# Reading a nanobody interface on an Ada metal-binding domain

The target was a bacterial Ada DNA repair metal-binding domain-containing protein, possibly a single domain of it: MIQHSEIERLALYSKLKNAEILFAGNQKLRIYGRLNCTSGKRMLKKNRVFFRNEAEALALQYRPCGHCMKSAYLKWKNATT

The starting binder was a nanobody of 124 residues: QVQLVESGGGSVQAGGSLRLSCAASGSIFSRNIMAWFRQAPGKGREGVAVIISEGLYGDAVKGRFTISQDNAKNTLYLQMNSLKPEDTAMYYCAALSYLKFLGGTSLPDAADYWGQGTQVTVSS

Co-folded model of the target and the binder:
Amino acid sequence: MIQHSEIERLALYSKLKNAEILFAGNQKLRIYGRLNCTSGKRMLKKNRVFFRNEAEALALQYRPCGHCMKSAYLKWKNATT
Amino acid sequence: QVQLVESGGGSVQAGGSLRLSCAASGSIFSRNIMAWFRQAPGKGREGVAVIISEGLYGDAVKGRFTISQDNAKNTLYLQMNSLKPEDTAMYYCAALSYLKFLGGTSLPDAADYWGQGTQVTVSS
């Protein structure tokens, strides 16, 4: 997991270009979603984190975003509630 | 009684393709992480692919196999391209407990439901 506030801009760009980061998350809400999620655009940089893949986010107890990952969110909700 | 049913297995020559299907009950499909496993003769079961929103693959099949699902039909798929003789195995559909998967349980031990399997044989 990479914190947005702690990574240099050029290093972040390189990781995005090389597909080394595939998901973003809110570390306060413990929600992860796709990099282009519109709900994530209003997130404060201090709360934004990045993941290599879904498995990393789930292992860190993040849940899928209900907006950009609705099918995954519903499966998570049905399995955990 | 039977909650997961695989189909689409068969014999192909090396370099060929097969598509496996798994019909699941709606309650199993909607509440679990769906996965494909395989077991070659004399070997243990190994994870092939897991799907949550996108596929996660074992190293031996990455780039050649694609896992997908159709939520409306409660059906799991495995597209197998560029098949090799070492892909010869019994292929199983499985439903993994979400909580066991999150807890880091080994993939075979996280599966609460298994299909009966479908044989894939790849000749050189």

The site comprised the target's helical residues Glu54, Ala55, Leu58, Ser71, Ala72, Leu74, Lys75, Trp76, Asn78 and Ala79, strand residues Leu22, Phe23 and Tyr32, and loop residues Arg34, Asn53, Gln61, Pro64, Met69 and Thr80. Numbering is sequential along each chain and follows no antibody scheme.

Every structure and binding outcome here was computed, not measured. Each mutant was built on and compared with the reference, the best design up to that point. All changes were in the binder, which began without a reliable pose on the target.

## S97N

S97N in CDR3 was predicted to leave binding about as it was. Neither serine nor asparagine gave a dependable pose, so there were no contacts to compare.

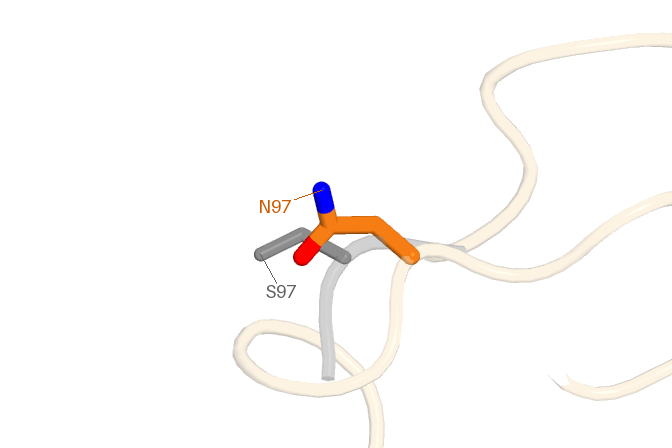
S97N, with no target residue near enough to draw; close-ups show the old side chain in gray, the new in orange and target residues in blue. Here and below, any dashes link polar atoms that lie close in one sampled model; some don't hold up in repeat predictions, and the text doesn't count them.

## D109G

With D109G in CDR3, predicted binding improved, and this mutant became the reference. The binder now had a credible pose, although Gly109 made no lasting contact with the target. Removing a charge or freeing the loop backbone may have helped indirectly.

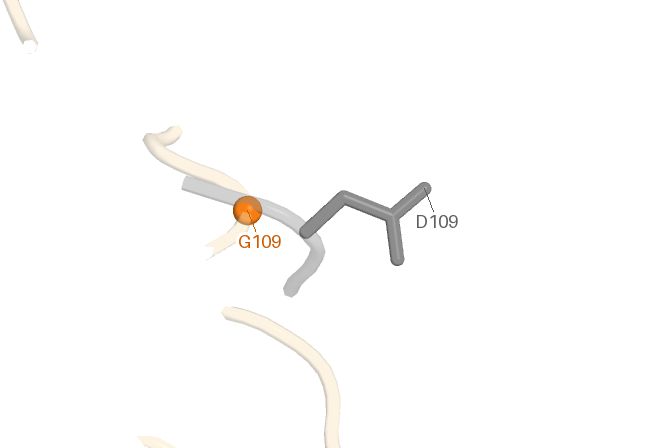
D109G, with no target residue within drawing range.

## G103A

G103A in CDR3 brought no predicted change from the reference. Gly103 had shared a backbone hydrogen bond with target Leu58, whereas alanine kept no consistent contact. That bond appeared dispensable, and glycine stayed.

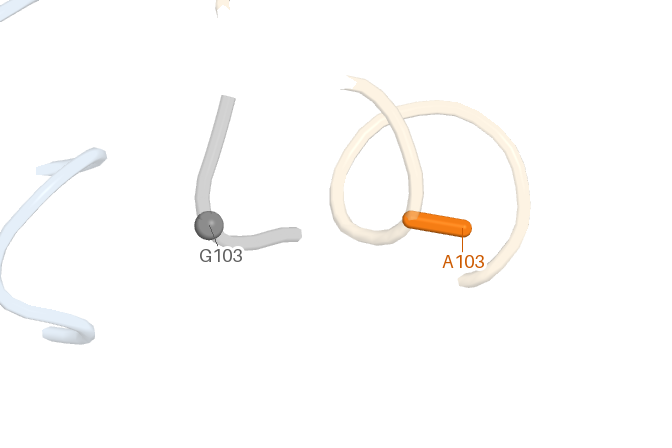
G103A, with the old binder laid onto the new pose and no target residue near enough to draw.

## F29Y, I52V, S53N and G104W

Together, F29Y, I52V, S53N and G104W left modelled binding about level and were not kept. In CDR2, Val52 packed against target Glu54 and Leu58 as isoleucine had. Asn53 retained the backbone hydrogen bond to target Glu54, exchanged serine's other bond to it for one to target Arg34, and rested against target Met69.

Tyr29 in CDR1 and Trp104 in CDR3 only grazed the target, while binder Leu102 gained packing on target Gln61. Gains and losses among the changes could have cancelled.

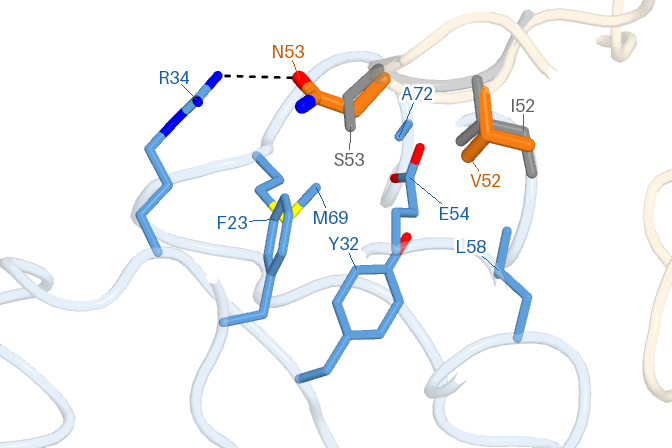
S53N and I52V, with target Phe23, Arg34, Glu54, Leu58 and Met69 among the residues drawn.

## S53A

In the presence of S53A, computed binding was enhanced, giving a new reference. Alanine gave up serine's side-chain hydrogen bond to target Glu54, kept the backbone one, and packed against target Phe23. A methyl group probably suited that aromatic neighbour better than a hydroxyl, which must shed water to enter an interface.

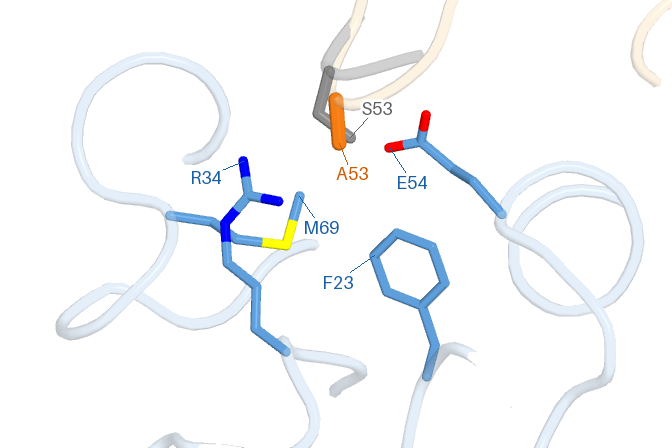
S53A beside target Phe23, Arg34, Glu54 and Met69.

## S97N on the Ala53 reference

S97N again made no predicted difference and was set aside. Both side chains merely brushed target Ala79. Elsewhere, binder Leu99 and Leu102 gained packing on target Thr80 and Leu58 respectively, while binder Arg31 lost a hydrogen bond to target Asn78 and binder Ile33 lost its packing on target Lys75.

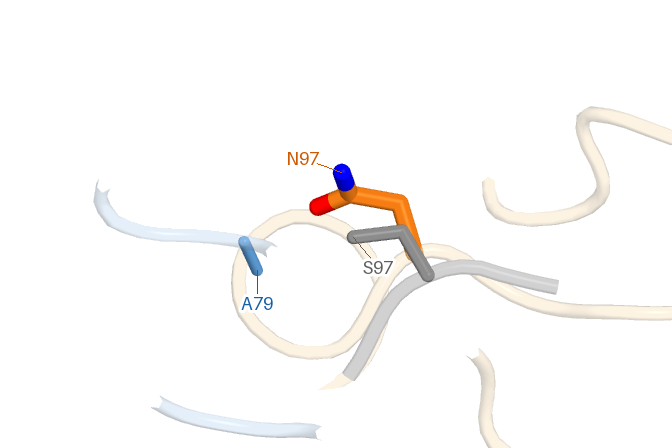
S97N near target Ala79.

## N32Y, L102I, G104D and P108A

The combination of N32Y, L102I, G104D and P108A was predicted to weaken binding and was dropped. CDR1 loosened: position 32 lost its backbone hydrogen bond to target Lys75, Ile33 stopped packing on that lysine, and Arg31 lost its hydrogen bonds to target Asn78. In CDR3, Asp104 and Ala108 had no stable contact.

There were gains too. Binder Ile102 packed on target Leu58, binder Ser30 made a backbone hydrogen bond to target Asn78, and binder Glu54 formed a salt bridge with target Arg34. The CDR1 losses may have outweighed these, but no single change could be blamed.

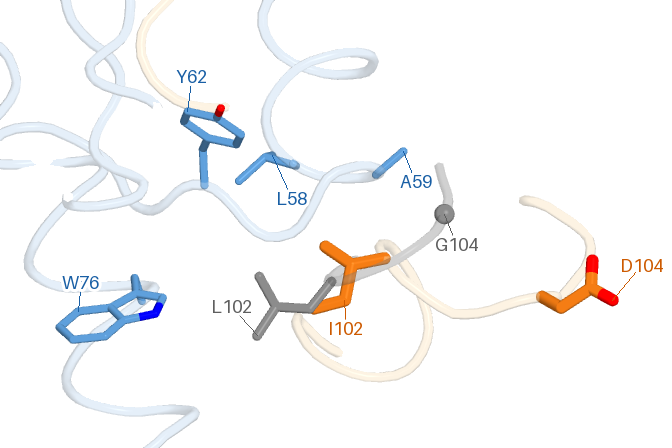
L102I and G104D with target Leu58, Ala59, Tyr62 and Trp76.

## Y98W

With Y98W in CDR3, binding was expected to strengthen, and the mutant became the reference. Tyrosine had hydrogen-bonded to target Tyr32 and packed among target Leu58, Pro64, Lys75 and Trp76. Tryptophan lost the bond but kept the packing. Binder Phe101 also settled against target Leu58, while binder Ile33 eased away from target Lys75.

The broader indole ring plausibly filled this largely nonpolar pocket better. Even a lysine can line such a pocket, using the hydrocarbon stretch of its side chain.

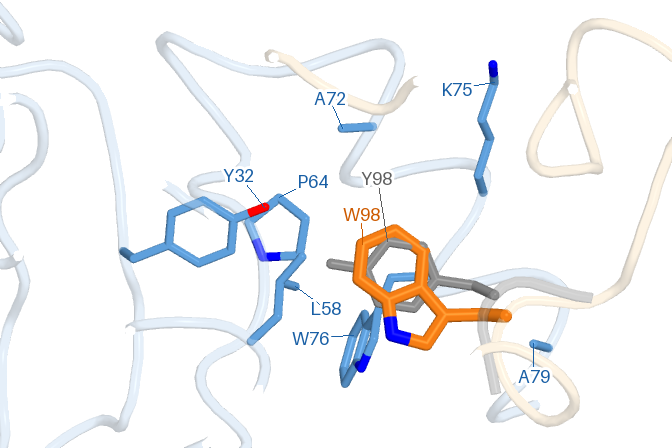
Y98W among target Tyr32, Leu58, Pro64, Ala72, Lys75, Trp76 and Ala79.

## L102V

L102V in CDR3 matched the reference in predicted binding and was not adopted. Neither residue held a persistent contact, so shortening the side chain had little to disturb.

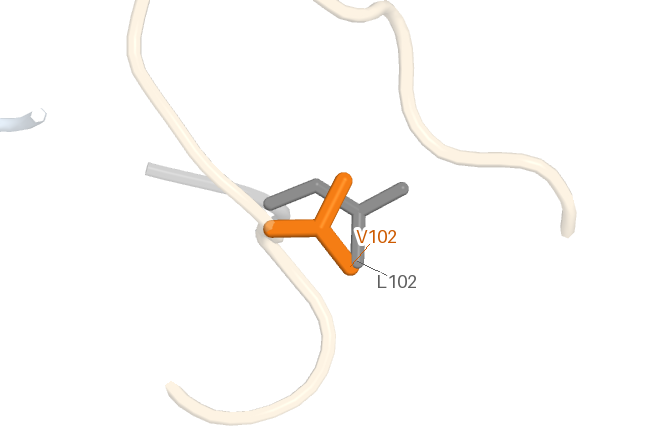
L102V, with no target residue close enough to show.

## I52L

I52L in CDR2 was predicted to weaken binding greatly, so isoleucine stayed. Ile52 had packed against target Glu54 and Leu58, but leucine kept only the glutamate contact. These isomers differ in where they branch. Valine branches at the beta carbon like isoleucine and had preserved both contacts in a combined mutant, suggesting that shape mattered beyond hydrophobicity.

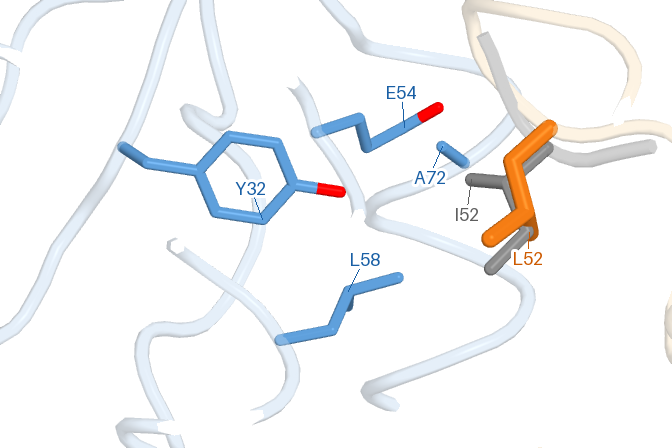
I52L with target Tyr32, Glu54, Leu58 and Ala72.

## N32H

In the presence of N32H in CDR1, modelled binding appeared unaffected, and the reference stood. Histidine preserved the hydrogen bond to target Lys75, a backbone interaction that need not depend on a particular side chain.

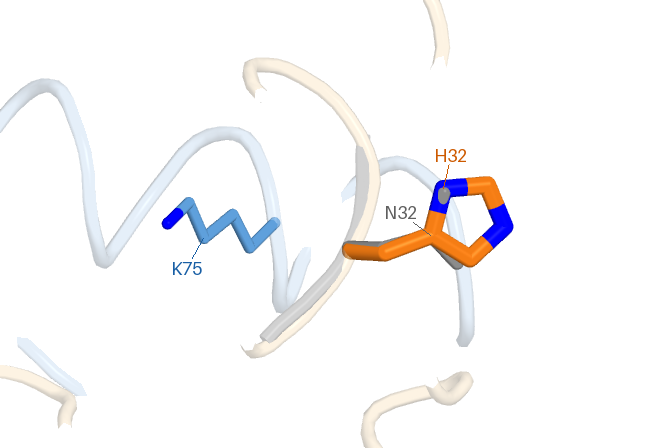
N32H beside target Lys75.

## R31K

R31K in CDR1 was computed to be neutral and was not retained. Lysine, also long and positively charged, reproduced arginine's packing and backbone hydrogen bond with target Asn78. The guanidinium group therefore seemed unnecessary.

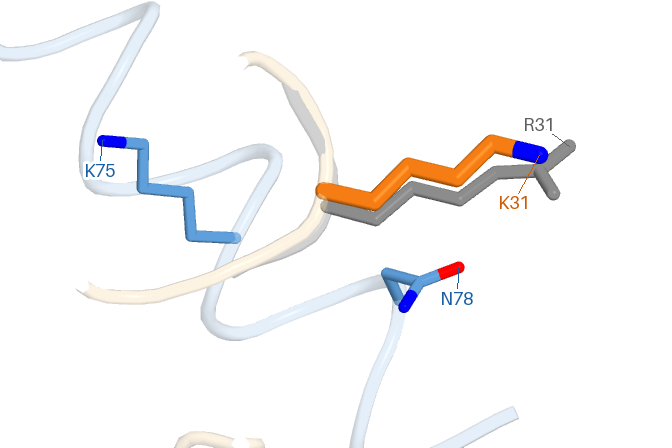
R31K with target Lys75 and Asn78.

## A53V

A53V left predicted binding much the same, and alanine remained. Valine kept the packing on target Phe23 and the backbone bond to target Glu54, and added packing on target Glu54 and Met69. There was evidently room for it, but more contact brought no clear benefit.

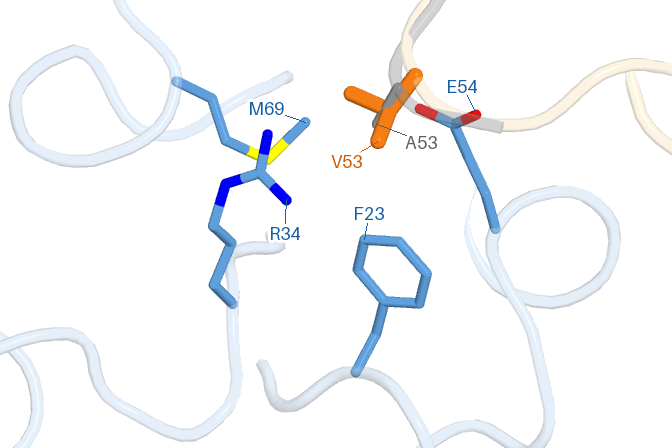
A53V among target Phe23, Arg34, Glu54 and Met69.

## A53P

With A53P, predicted binding fell sharply, and the mutant was discarded. It had no trustworthy pose. Proline lacks an amide hydrogen and restricts backbone geometry, so it may have disrupted the backbone bond to target Glu54 that serine, asparagine, alanine and valine all maintained.

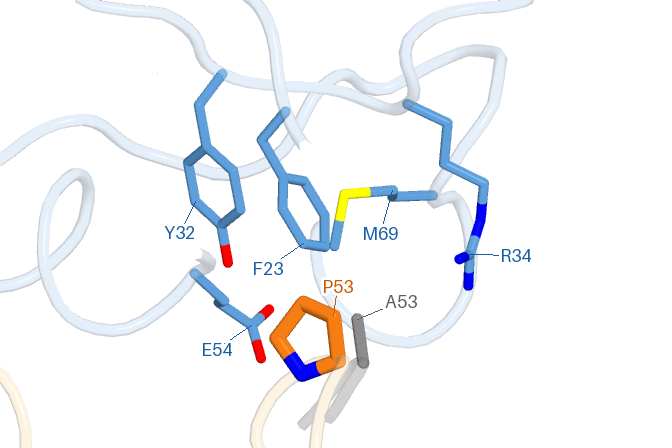
A53P laid onto the earlier design's pose, with target Phe23, Tyr32, Arg34, Glu54 and Met69.

## L99S

L99S in CDR3 showed no predicted departure from the reference, which was kept. Leucine had packed on target Ala79, while the smaller, polar serine scarcely reached it. That packing apparently contributed little.

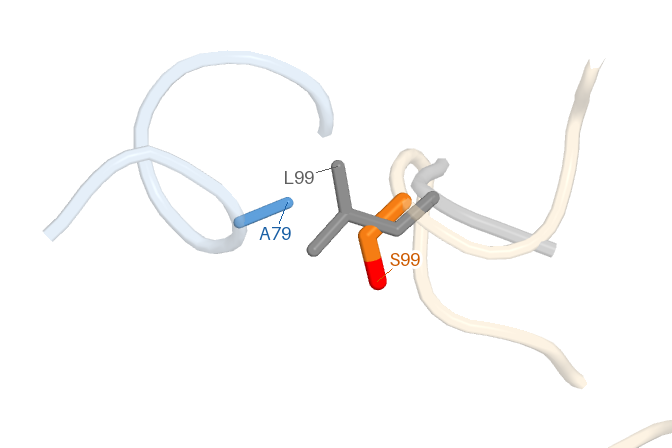
L99S near target Ala79.

## I33Y

I33Y in CDR1 was expected to weaken binding and was rejected. Isoleucine had only skimmed target Lys75. Tyrosine packed on it and on target Leu58, and binder Trp98 reached target Thr80.

However, binder Ile52 lost its packing on target Leu58, binder Glu54 lost its packing on target Phe23, and binder Arg31 lost its backbone bond to target Asn78. The bulky ring seemed to gain contacts by displacing more useful ones.

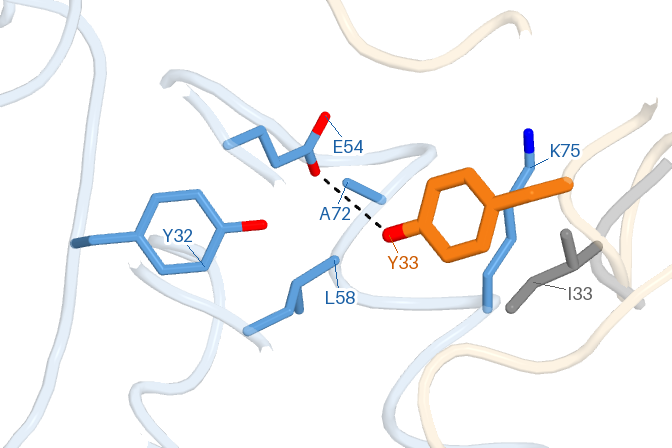
I33Y with target Tyr32, Glu54, Leu58, Ala72 and Lys75.

## G104M

In the presence of G104M, computed binding held steady, and glycine was retained. Gly104 had lightly touched target Ala55 and Leu58, while methionine found no regular partner. As with tryptophan earlier, added bulk here yielded no firm packing.

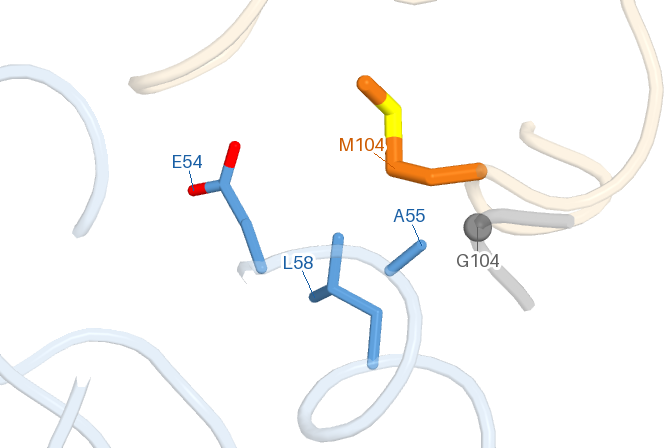
G104M near target Glu54, Ala55 and Leu58.

## F29K, S30G, I52L and G104F

F29K, S30G, I52L and G104F together fell far below the reference in predicted binding and were abandoned. No reliable pose remained. Of the replaced residues, only Ile52 had packed firmly on the target. Since I52L alone had been very damaging, it was the likeliest cause, though the other changes may have contributed.

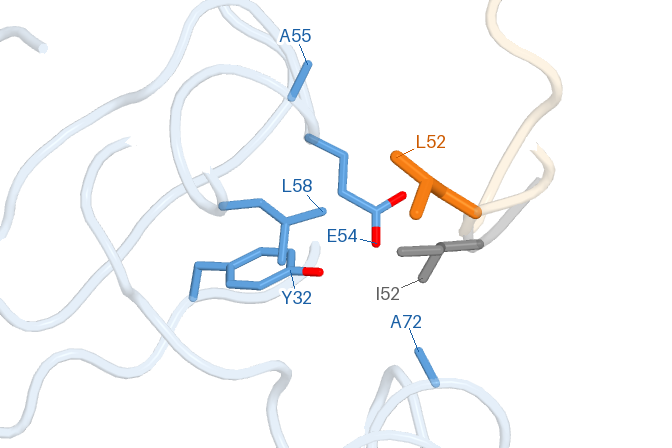
I52L from the combined mutant, with target Tyr32, Glu54, Ala55, Leu58 and Ala72.

## F29Y, N32Y, S97N and L102V

F29Y, N32Y, S97N and L102V jointly were predicted to strengthen binding, and all were carried forward. Binder Tyr32 kept the backbone bond to target Lys75, so its loss in the earlier N32Y combination was not inevitable with tyrosine. Tyr29, Asn97 and Val102 made only glancing contacts.

Binder Trp98 gained packing on target Ala72 and binder Leu99 on target Thr80, while binder Phe101 lost its packing on target Leu58. A subtle reseating of CDR3 may explain the gain, but no one change earned the credit. S97N and L102V had each been neutral alone, and the tyrosines were never tested singly.

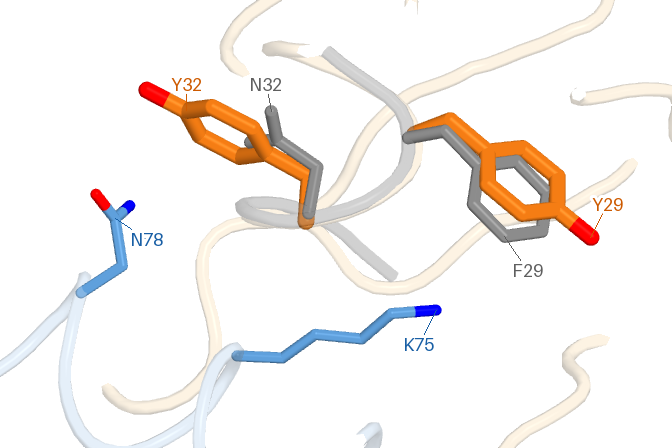
N32Y and F29Y with target Lys75 and Asn78.

## The final design and what the target favored

That last mutant was the best overall, with a confidently modelled interface and far better predicted binding than the start. It carried F29Y, N32Y, S53A, S97N, Y98W, L102V and D109G: QVQLVESGGGSVQAGGSLRLSCAASGSIYSRYIMAWFRQAPGKGREGVAVIIAEGLYGDAVKGRFTISQDNAKNTLYLQMNSLKPEDTAMYYCAALNWLKFVGGTSLPGAADYWGQGTQVTVSS

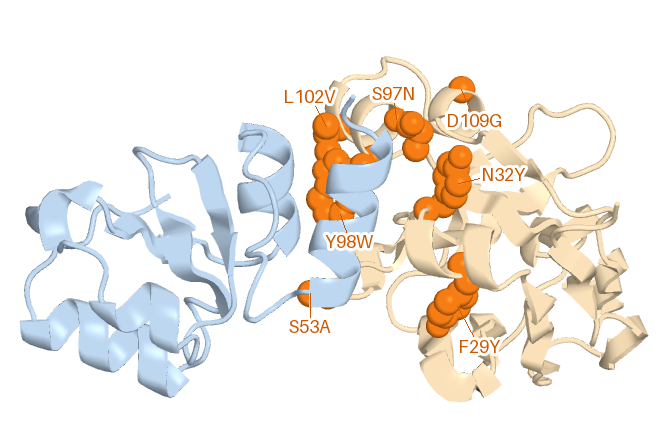
The final complex, with the target in pale blue, the binder in pale orange and side chains that differ from the start as orange spheres.

In CDR3, the predictions favored a large aromatic residue at position 98, with tryptophan packed among target Leu58, Pro64, Ala72, Lys75 and Trp76. Leu99 covered target Ala79 and Thr80, though serine had been tolerated there. Glycine was preferred to aspartate at 109, away from the contact surface.

In CDR2, they favored beta-branched isoleucine at 52 against target Glu54 and Leu58. Position 53 suited a small nonpolar residue, alanine or valine, packing on target Phe23 and keeping the backbone bond to target Glu54. Binder Glu54 also packed on target Phe23 and hydrogen-bonded with target Glu54, despite their like charges lying close together.

In CDR1, backbone bonds from position 31 to target Asn78 and from 32 to target Lys75 held the loop, with some freedom of side chain: arginine or lysine at 31, and asparagine, histidine or, in the final combination, tyrosine at 32. The predictions argued against leucine at 52, proline at 53 and tyrosine at 33, and gave no reason to add bulk at 104.